The binder covers a mostly helical surface of a LysR family transcriptional regulator from Gammaproteobacteria, where alanines, valines and leucines lie among glutamates and arginines. It is a 67-residue minibinder that sets two helices against this surface. All structures and binding outcomes here are computed, and none has been tested by experiment.

The target sequence is: MSPPRPCREKAGQAAEVVMVTLAIAEAGSLAGAGRRLGLSHATVIRRLNAIERRLGVGLFERGRAGYAPTAAGEELAATAAEVEAEVLEAERRLAGRDLRLSGSLRLTTTDTL

The starting binder, which is the first running best, is: SRESKEELFKRFAKVAVKIYEKVMKRMKKKAKKKGGKEKEEEAKAARAIVEILIELLVEVYEALFLS

Predicted complex (target, then binder):
């Protein structure tokens, strides 16, 4: 078909690494990751290949038998999961700080107004 | 506001440092139990993870302050 528009690989590349890796780890398959991301299976593979090329390390073994993470892939997937968990925990603390005003106000006294 | 954006960035930076420390501790423990080539592969993975965390901080900064 017609050639695609220029790739957006330059925007949010680290965020893409986190999202793609987490989606694969959570779905347990590249096809499932594609559904989670709203991307075709082919696009997920292409992005994973670009990520591995950028990092200089293989994250998953790609074959007809399916997906299997390498040791590095396991560590990066665990990192991506920790990023998500810590962001969610930080967001919970901000909401809790709204309910426990003295602690939050003290830490951000310049923003009390 | 700018103060709220600064607080969000500080929160994210603290998260990134915590994750870095957990990853480095876990990978250092694994490297102690492995020989030379496997230790080198763990170092490559650790460097890749650090690069991603740093780039993530840059992307968060750009999203909050430059766009």
């Amino acid at each position: 078909m017609s050639p695609p528009r220029p790739c957006r690989e330059k925007a949010g590349q680290a965020a893409e690494v986190v999202m793609v890796t987490l989606a694969i780890a959570e779905a347990g398959s590249l096809a499932g990751a594609g559904r989670r991301l709203g991307l075709s299976h082919a696009t997920v593979i292409r992005r994973l290949n670009a990520i591995e090329r950028r990092l200089g390390v293989g994250l998953f073994e790609r074959g007809r038998a399916g997906y299997a993470p390498t040791a590095a892939g396991e560590e990066l997937a665990a990192t991506a999961a920790e990023v998500e968990a810590e962001v969610l925990e930080a967001e919970r603390r901000l909401a809790g700080r709204d309910l426990r005003l003295s602690g939050s106000l003290r830490l951000t006294t310049t923003d009390t107004l | 506001s700018r103060e709220s954006k600064e607080e969000l960035f500080k929160r994210f930076a603290k998260v990134a440092v915590k994750i870095y420390e957990k990853v480095m501790k876990r990978m250092k423990k694994k490297a102690k139990k492995k020989g030379g080539k496997e230790k080198e592969e763990e170092a490559k993975a650790a460097r890749a993870i650090v690069e991603i965390l740093i780039e993530l901080l840059v992307e968060v900064y750009e999203a909050l302050f430059l766009s």

Binder A48, in the second helix, rests against target L55. Should A48->W be considered a downgrade from the running best?

Yes, a large predicted downgrade. The model no longer places the binder on the target with confidence, so there are no new contacts to interpret. Tryptophan is probably too bulky for a spot where a methyl group already reaches the target. The starting design stays.

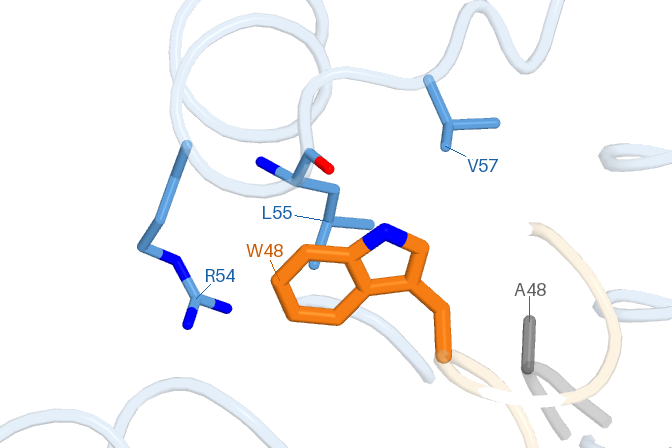
A48->W is shown near target R54, L55 and V57, with the old side chain in gray, the new one in orange and target residues in blue. Each close-up shows one of several predicted models, with close polar atoms joined by dashes; the text follows the consensus of the predictions, so the two can differ.

Further along that helix, binder L56 lies against target A14 and V18. If we introduce L56->E, does binding go down?

Yes, predicted binding drops steeply. This candidate also lacks a reliable placement on the target. A likely reason is that a carboxylate gives up water to sit among nonpolar side chains and gets little in return. L56 is kept.

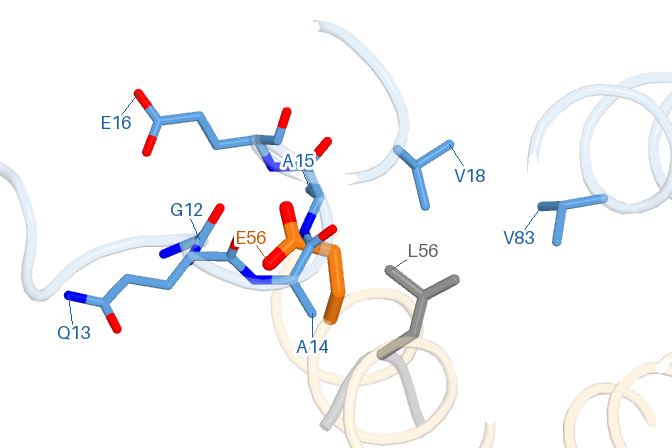
L56->E is laid onto the earlier design's pose, near target A14, A15, V18 and V83.

Binder I49, also in the second helix, contacts target E75, L76 and T79. Does binding get worse or better with I49->L?

Worse, the model predicts. Leucine still meets target L76 and T79 but loses E75. The two side chains are the same size, so shape is the likely difference: isoleucine branches nearer the backbone and may fill this spot better. I49 stays.

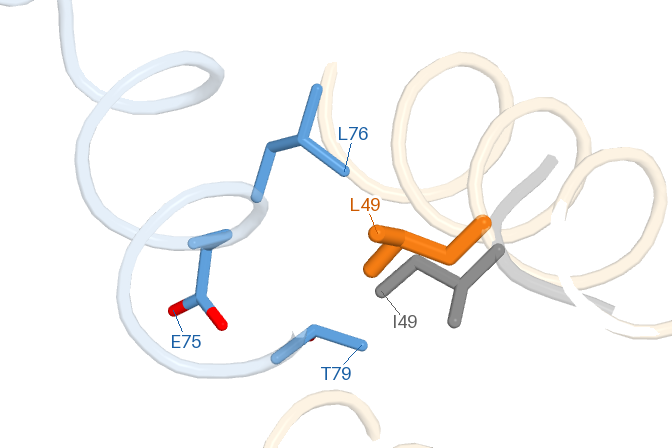
I49->L is shown beside target E75, L76 and T79.

In the first helix, binder L8 only grazes target L94. Is L8->V better, worse or a tie?

Better, by a large predicted margin. V8 lightly touches target A90 and L94, and the binder shifts position. Binder F12 gains contact with target A90, while binder V23 meets target T79 and binder R26 hydrogen-bonds to it. Binder A48 leaves target L55. Since valine itself touches so little, it may help by letting the helices settle differently. This candidate becomes the running best.

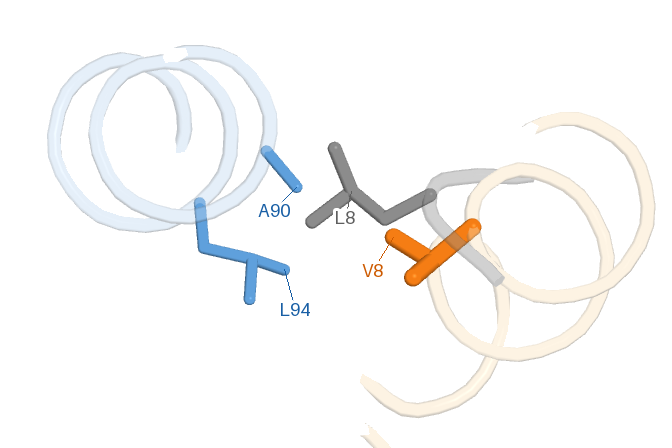
L8->V is shown near target A90 and L94, with the old binder laid onto the new pose.

In the second helix, binder L57 leans on target V83, while binder E62 has no lasting target contact. Before L57->E + E62->L goes on the order sheet, does it hurt binding?

Yes, binding is expected to suffer. Neither new residue holds a contact with the target. Elsewhere, binder E3 gains a salt bridge to target R93, and binder I19 loses target V83. Removing the leucine's nonpolar contact is a plausible cost, but the pair does not separate the two substitutions. Neither is carried forward.

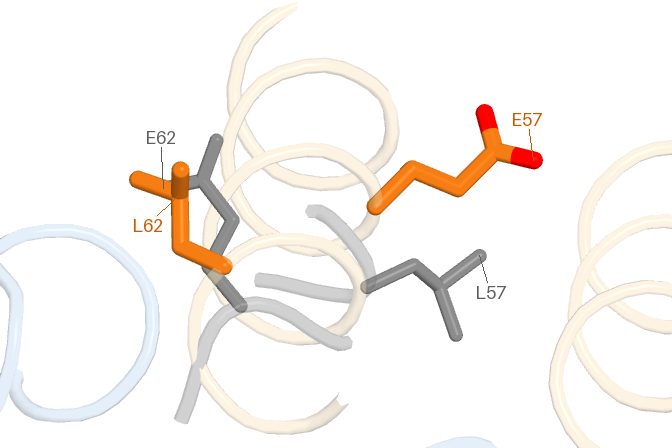
L57->E + E62->L is shown with the old binder laid onto the new pose and no target residue close enough to draw.

Binder V60, in the second helix, sits against target V87. If V60->K were made, would the binder lose grip?

Yes, its modelled grip would loosen. Lysine still reaches target V87, but the neighboring binder E59 loses contact with target A11. Lysine's hydrocarbon stem can stand in for some of valine's surface, though its charge and flexibility probably suit this nonpolar spot less well. V60 remains.

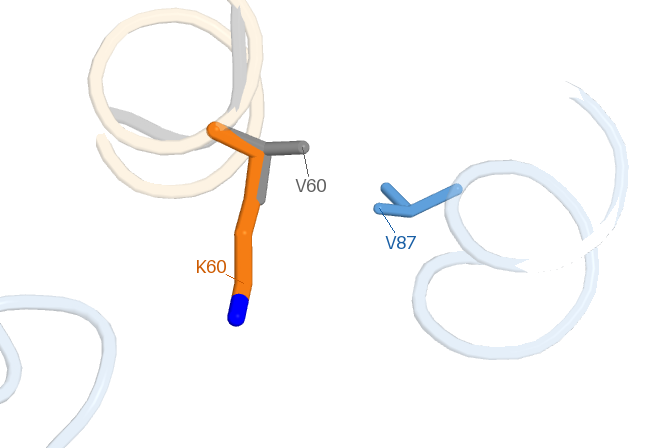
V60->K is shown next to target V87.

Binder S4, in the loop before the first helix, just brushes target L94. Does S4->Q count as a downgrade from the running best?

Yes, a large one in the prediction. Glutamine also only brushes target L94, yet the binder shifts: its F12 trades target A90 for E86, and its I19 trades target V83 for E82. The local contacts do not explain so large a loss. Serine often caps the start of a helix, so a structural role is possible. S4 is retained.

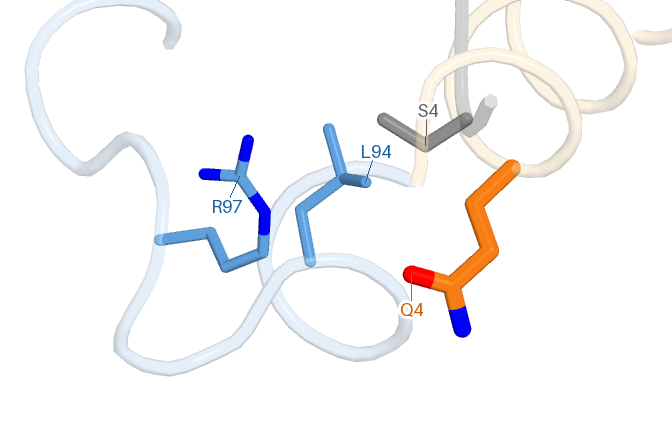
S4->Q is shown with target L94 and R97.

Binder R26, in the first helix, lies against target E75, forms a salt bridge with it and hydrogen-bonds to target T79. If we introduce R26->Y, does binding fall?

Yes, it is predicted to fall. Tyrosine makes only glancing contact with target E75, and the binder moves. Binder E3 gains a salt bridge and a backbone hydrogen bond with target R93, apparently without making up the difference. A neutral ring probably cannot replace arginine's charge and reach beside the glutamate. R26 stays.

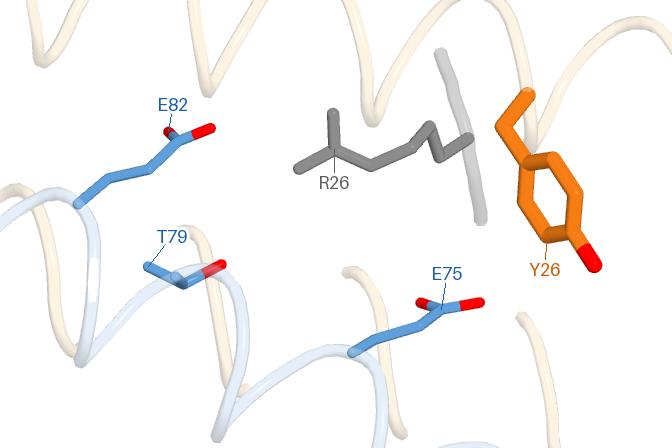
R26->Y is shown alongside target E75, T79 and E82.

Binder L57 still rests on target V83. Does binding get worse or better with L57->D alone?

Worse, according to the model. Aspartate keeps no stable target contact, and the binder shifts, gaining a salt bridge from its K30 to target E75 while its F12 loses target A90. Both acidic residues tried at this position give up target V83, which suggests that a nonpolar side chain suits it better. The running best is unchanged.

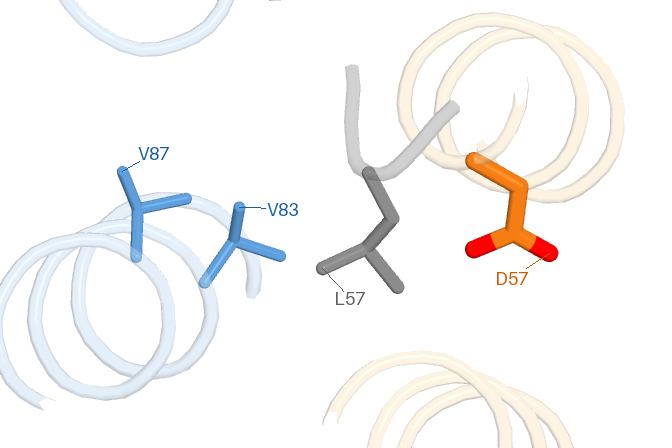
L57->D is shown near target V83 and V87.

Binder F12, in the first helix, presses against target V87 and A90. Would F12->V rate as better, worse or a tie?

Worse, with a large computed loss. Valine loses target V87 and scarcely reaches A90. Further along, binder V23 and R26 lose their contacts with target T79, although binder A45 and A48 gain target A72 and L55, respectively. The aromatic ring likely spans a gap that valine is too short to fill. F12 is kept.

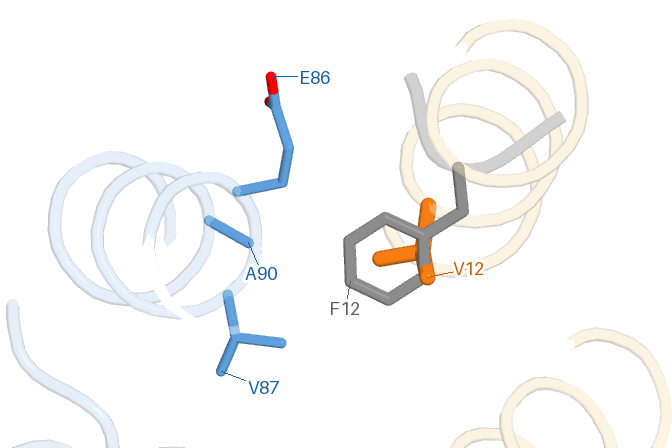
F12->V is shown with target E86, V87 and A90.

In the first helix, binder I19 contacts target T79 and V83, and binder V23 contacts target E75 and T79. Before we order I19->S + V23->S, does it harm binding?

Yes, predicted binding suffers. S19 keeps target T79 and hydrogen-bonds to E82, but loses V83. S23 touches and hydrogen-bonds to target E75, but loses T79. These new bonds compete with water and probably do not repay the lost nonpolar surface, though neither substitution can be blamed alone. Both are left behind.

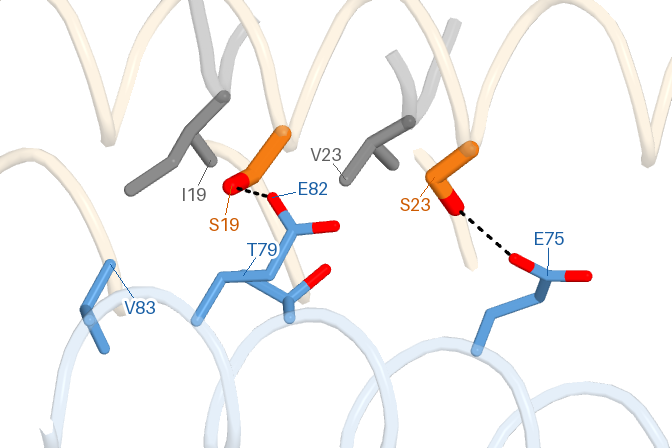
I19->S + V23->S is shown against target E75, T79, E82 and V83.

Binder V15, in the first helix, touches target E86, while binder A63, in the second, has no consistent target contact. If V15->A + A63->V were made, would the binder lose grip?

No, its grip is predicted to tighten. Binder A15 still touches target E86, and V63 has no lasting contact either. The gains appear near the binder's N-terminus: R2 meets target G96, E3 forms a salt bridge with target R93, and V8 settles onto target A90. Some contacts go, including that of binder F12 with target A90.

The pair may adjust how the helices sit, but similar rearrangements occur in losing candidates, so the contacts do not settle the cause. Both substitutions enter the running best, with neither individually credited.

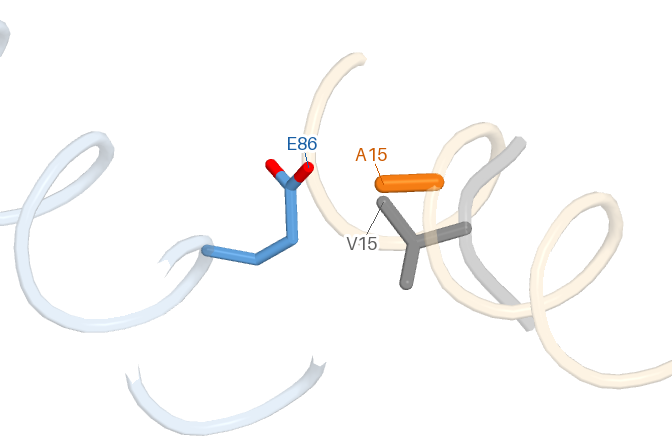
V15->A is shown beside target E86.

Binder K25, in the first helix, makes no sustained contact with the target. Should K25->R be considered a downgrade?

No, it is essentially a lateral move in the prediction. Arginine finds no regular partner on the target either, and exchanging one positive side chain for another outside the interface presumably changes little. The running best keeps K25.

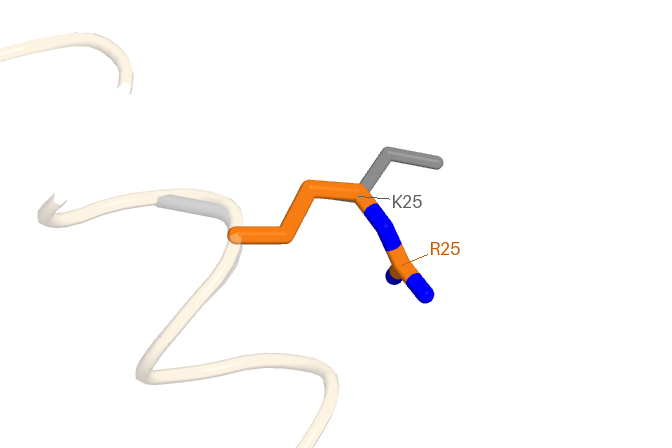
K25->R is shown with the old binder laid onto the new pose and no target residue near enough to draw.

Binder K30, in the first helix, forms a salt bridge with target E75, and binder L53, in the second, skims target T79 and V83. If we introduce K30->F + L53->N, does binding go down?

Yes, computed binding drops sharply. The model finds no trustworthy arrangement of the complex. Phenylalanine cannot form the salt bridge, and asparagine puts a polar group where leucine may support the binder's own core. Either or both could be responsible, and neither is adopted.

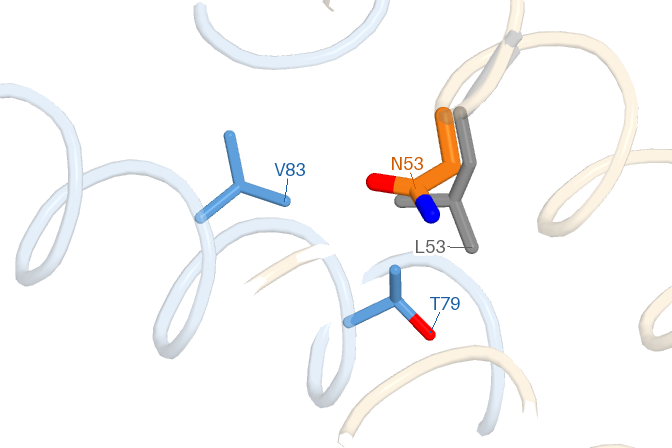
L53->N is shown near target T79 and V83, with the candidate laid onto the earlier design's pose.

Binder K22, in the first helix, makes a salt bridge with target E82. Does binding get worse or better with K22->R?

Most likely neither, by the model's estimate. Arginine forms the same salt bridge, which suggests that either positive side chain can serve here. K22 stays in the running best.

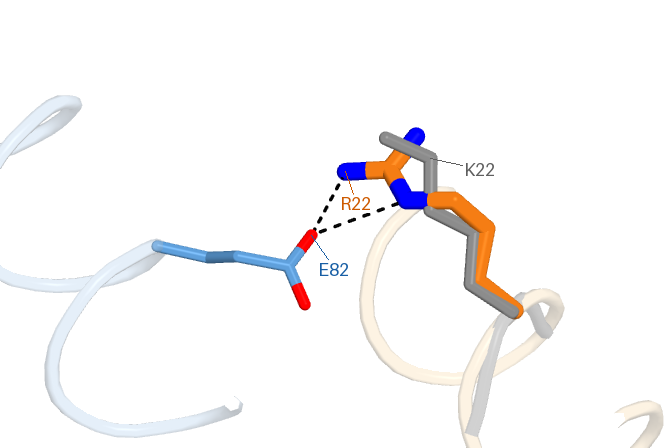
K22->R is shown beside target E82, with the old binder laid onto the new pose.

Binder I52, in the second helix, nestles among target A14, V17 and L55. Does I52->V come out better, worse or tied?

Tied, in the prediction. Valine keeps target V17 and L55 but loses A14, while binder L53 comes to rest on target T79. The smaller branched side chain seems to preserve enough of the nonpolar fit. I52 is retained.

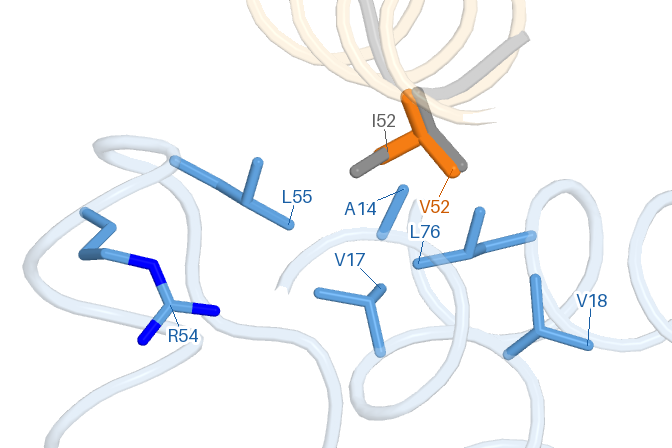
I52->V is shown among target A14, V17, V18, R54, L55 and L76.

The best design overall carries L8->V + V15->A + A63->V. It is predicted to bind far better than the starting design, and its interface is modelled with confidence.

Its sequence is: SRESKEEVFKRFAKAAVKIYEKVMKRMKKKAKKKGGKEKEEEAKAARAIVEILIELLVEVYEVLFLS

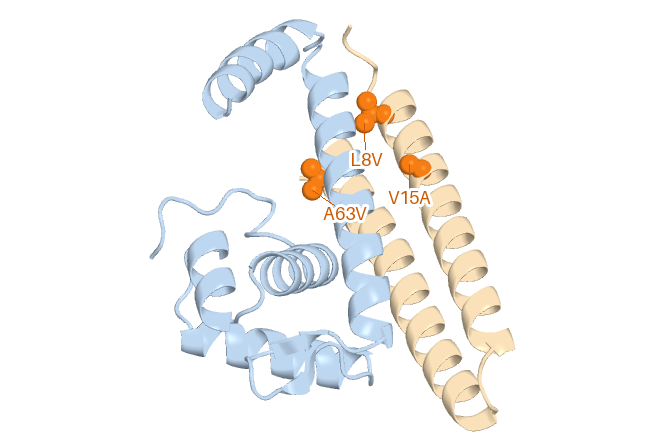
The whole final complex is shown with the target in pale blue, the binder in pale orange and the side chains that differ from the start as orange spheres.

What, then, does this target want from a binder?

The predictions favor a closely fitted nonpolar face. On the binder's first helix, that means a large ring at F12 against target E86 and V87, and a hydrophobic side chain at I19 against target E82 and V83. On the second, it means a small A48 at target L55, isoleucine at position 49 against target E75 and L76, isoleucine or valine at 52 against target V17 and L55, and a nonpolar L56 against target A14, A15 and V83.

Around that face, the favored design matches charges. Binder R26 and K30 pair with target E75, and lysine or arginine at 22 pairs with target E82. Binder E3 and E55 pair with target R93 and R54, respectively, and binder E59 hydrogen-bonds to the target backbone from Q13 to A15, though no candidate tests these glutamates. The predictions also favor serine at binder position 4, valine at 8, and alanine at 15 together with valine at 63, perhaps for how they seat the helices.

They disfavor great bulk at binder position 48, leucine at 49, a short side chain at 12, glutamine at 4, tyrosine at 26, acids at 56 or 57, and lysine at 60. They also weigh against serines at both 19 and 23, and against combining phenylalanine at 30 with asparagine at 53.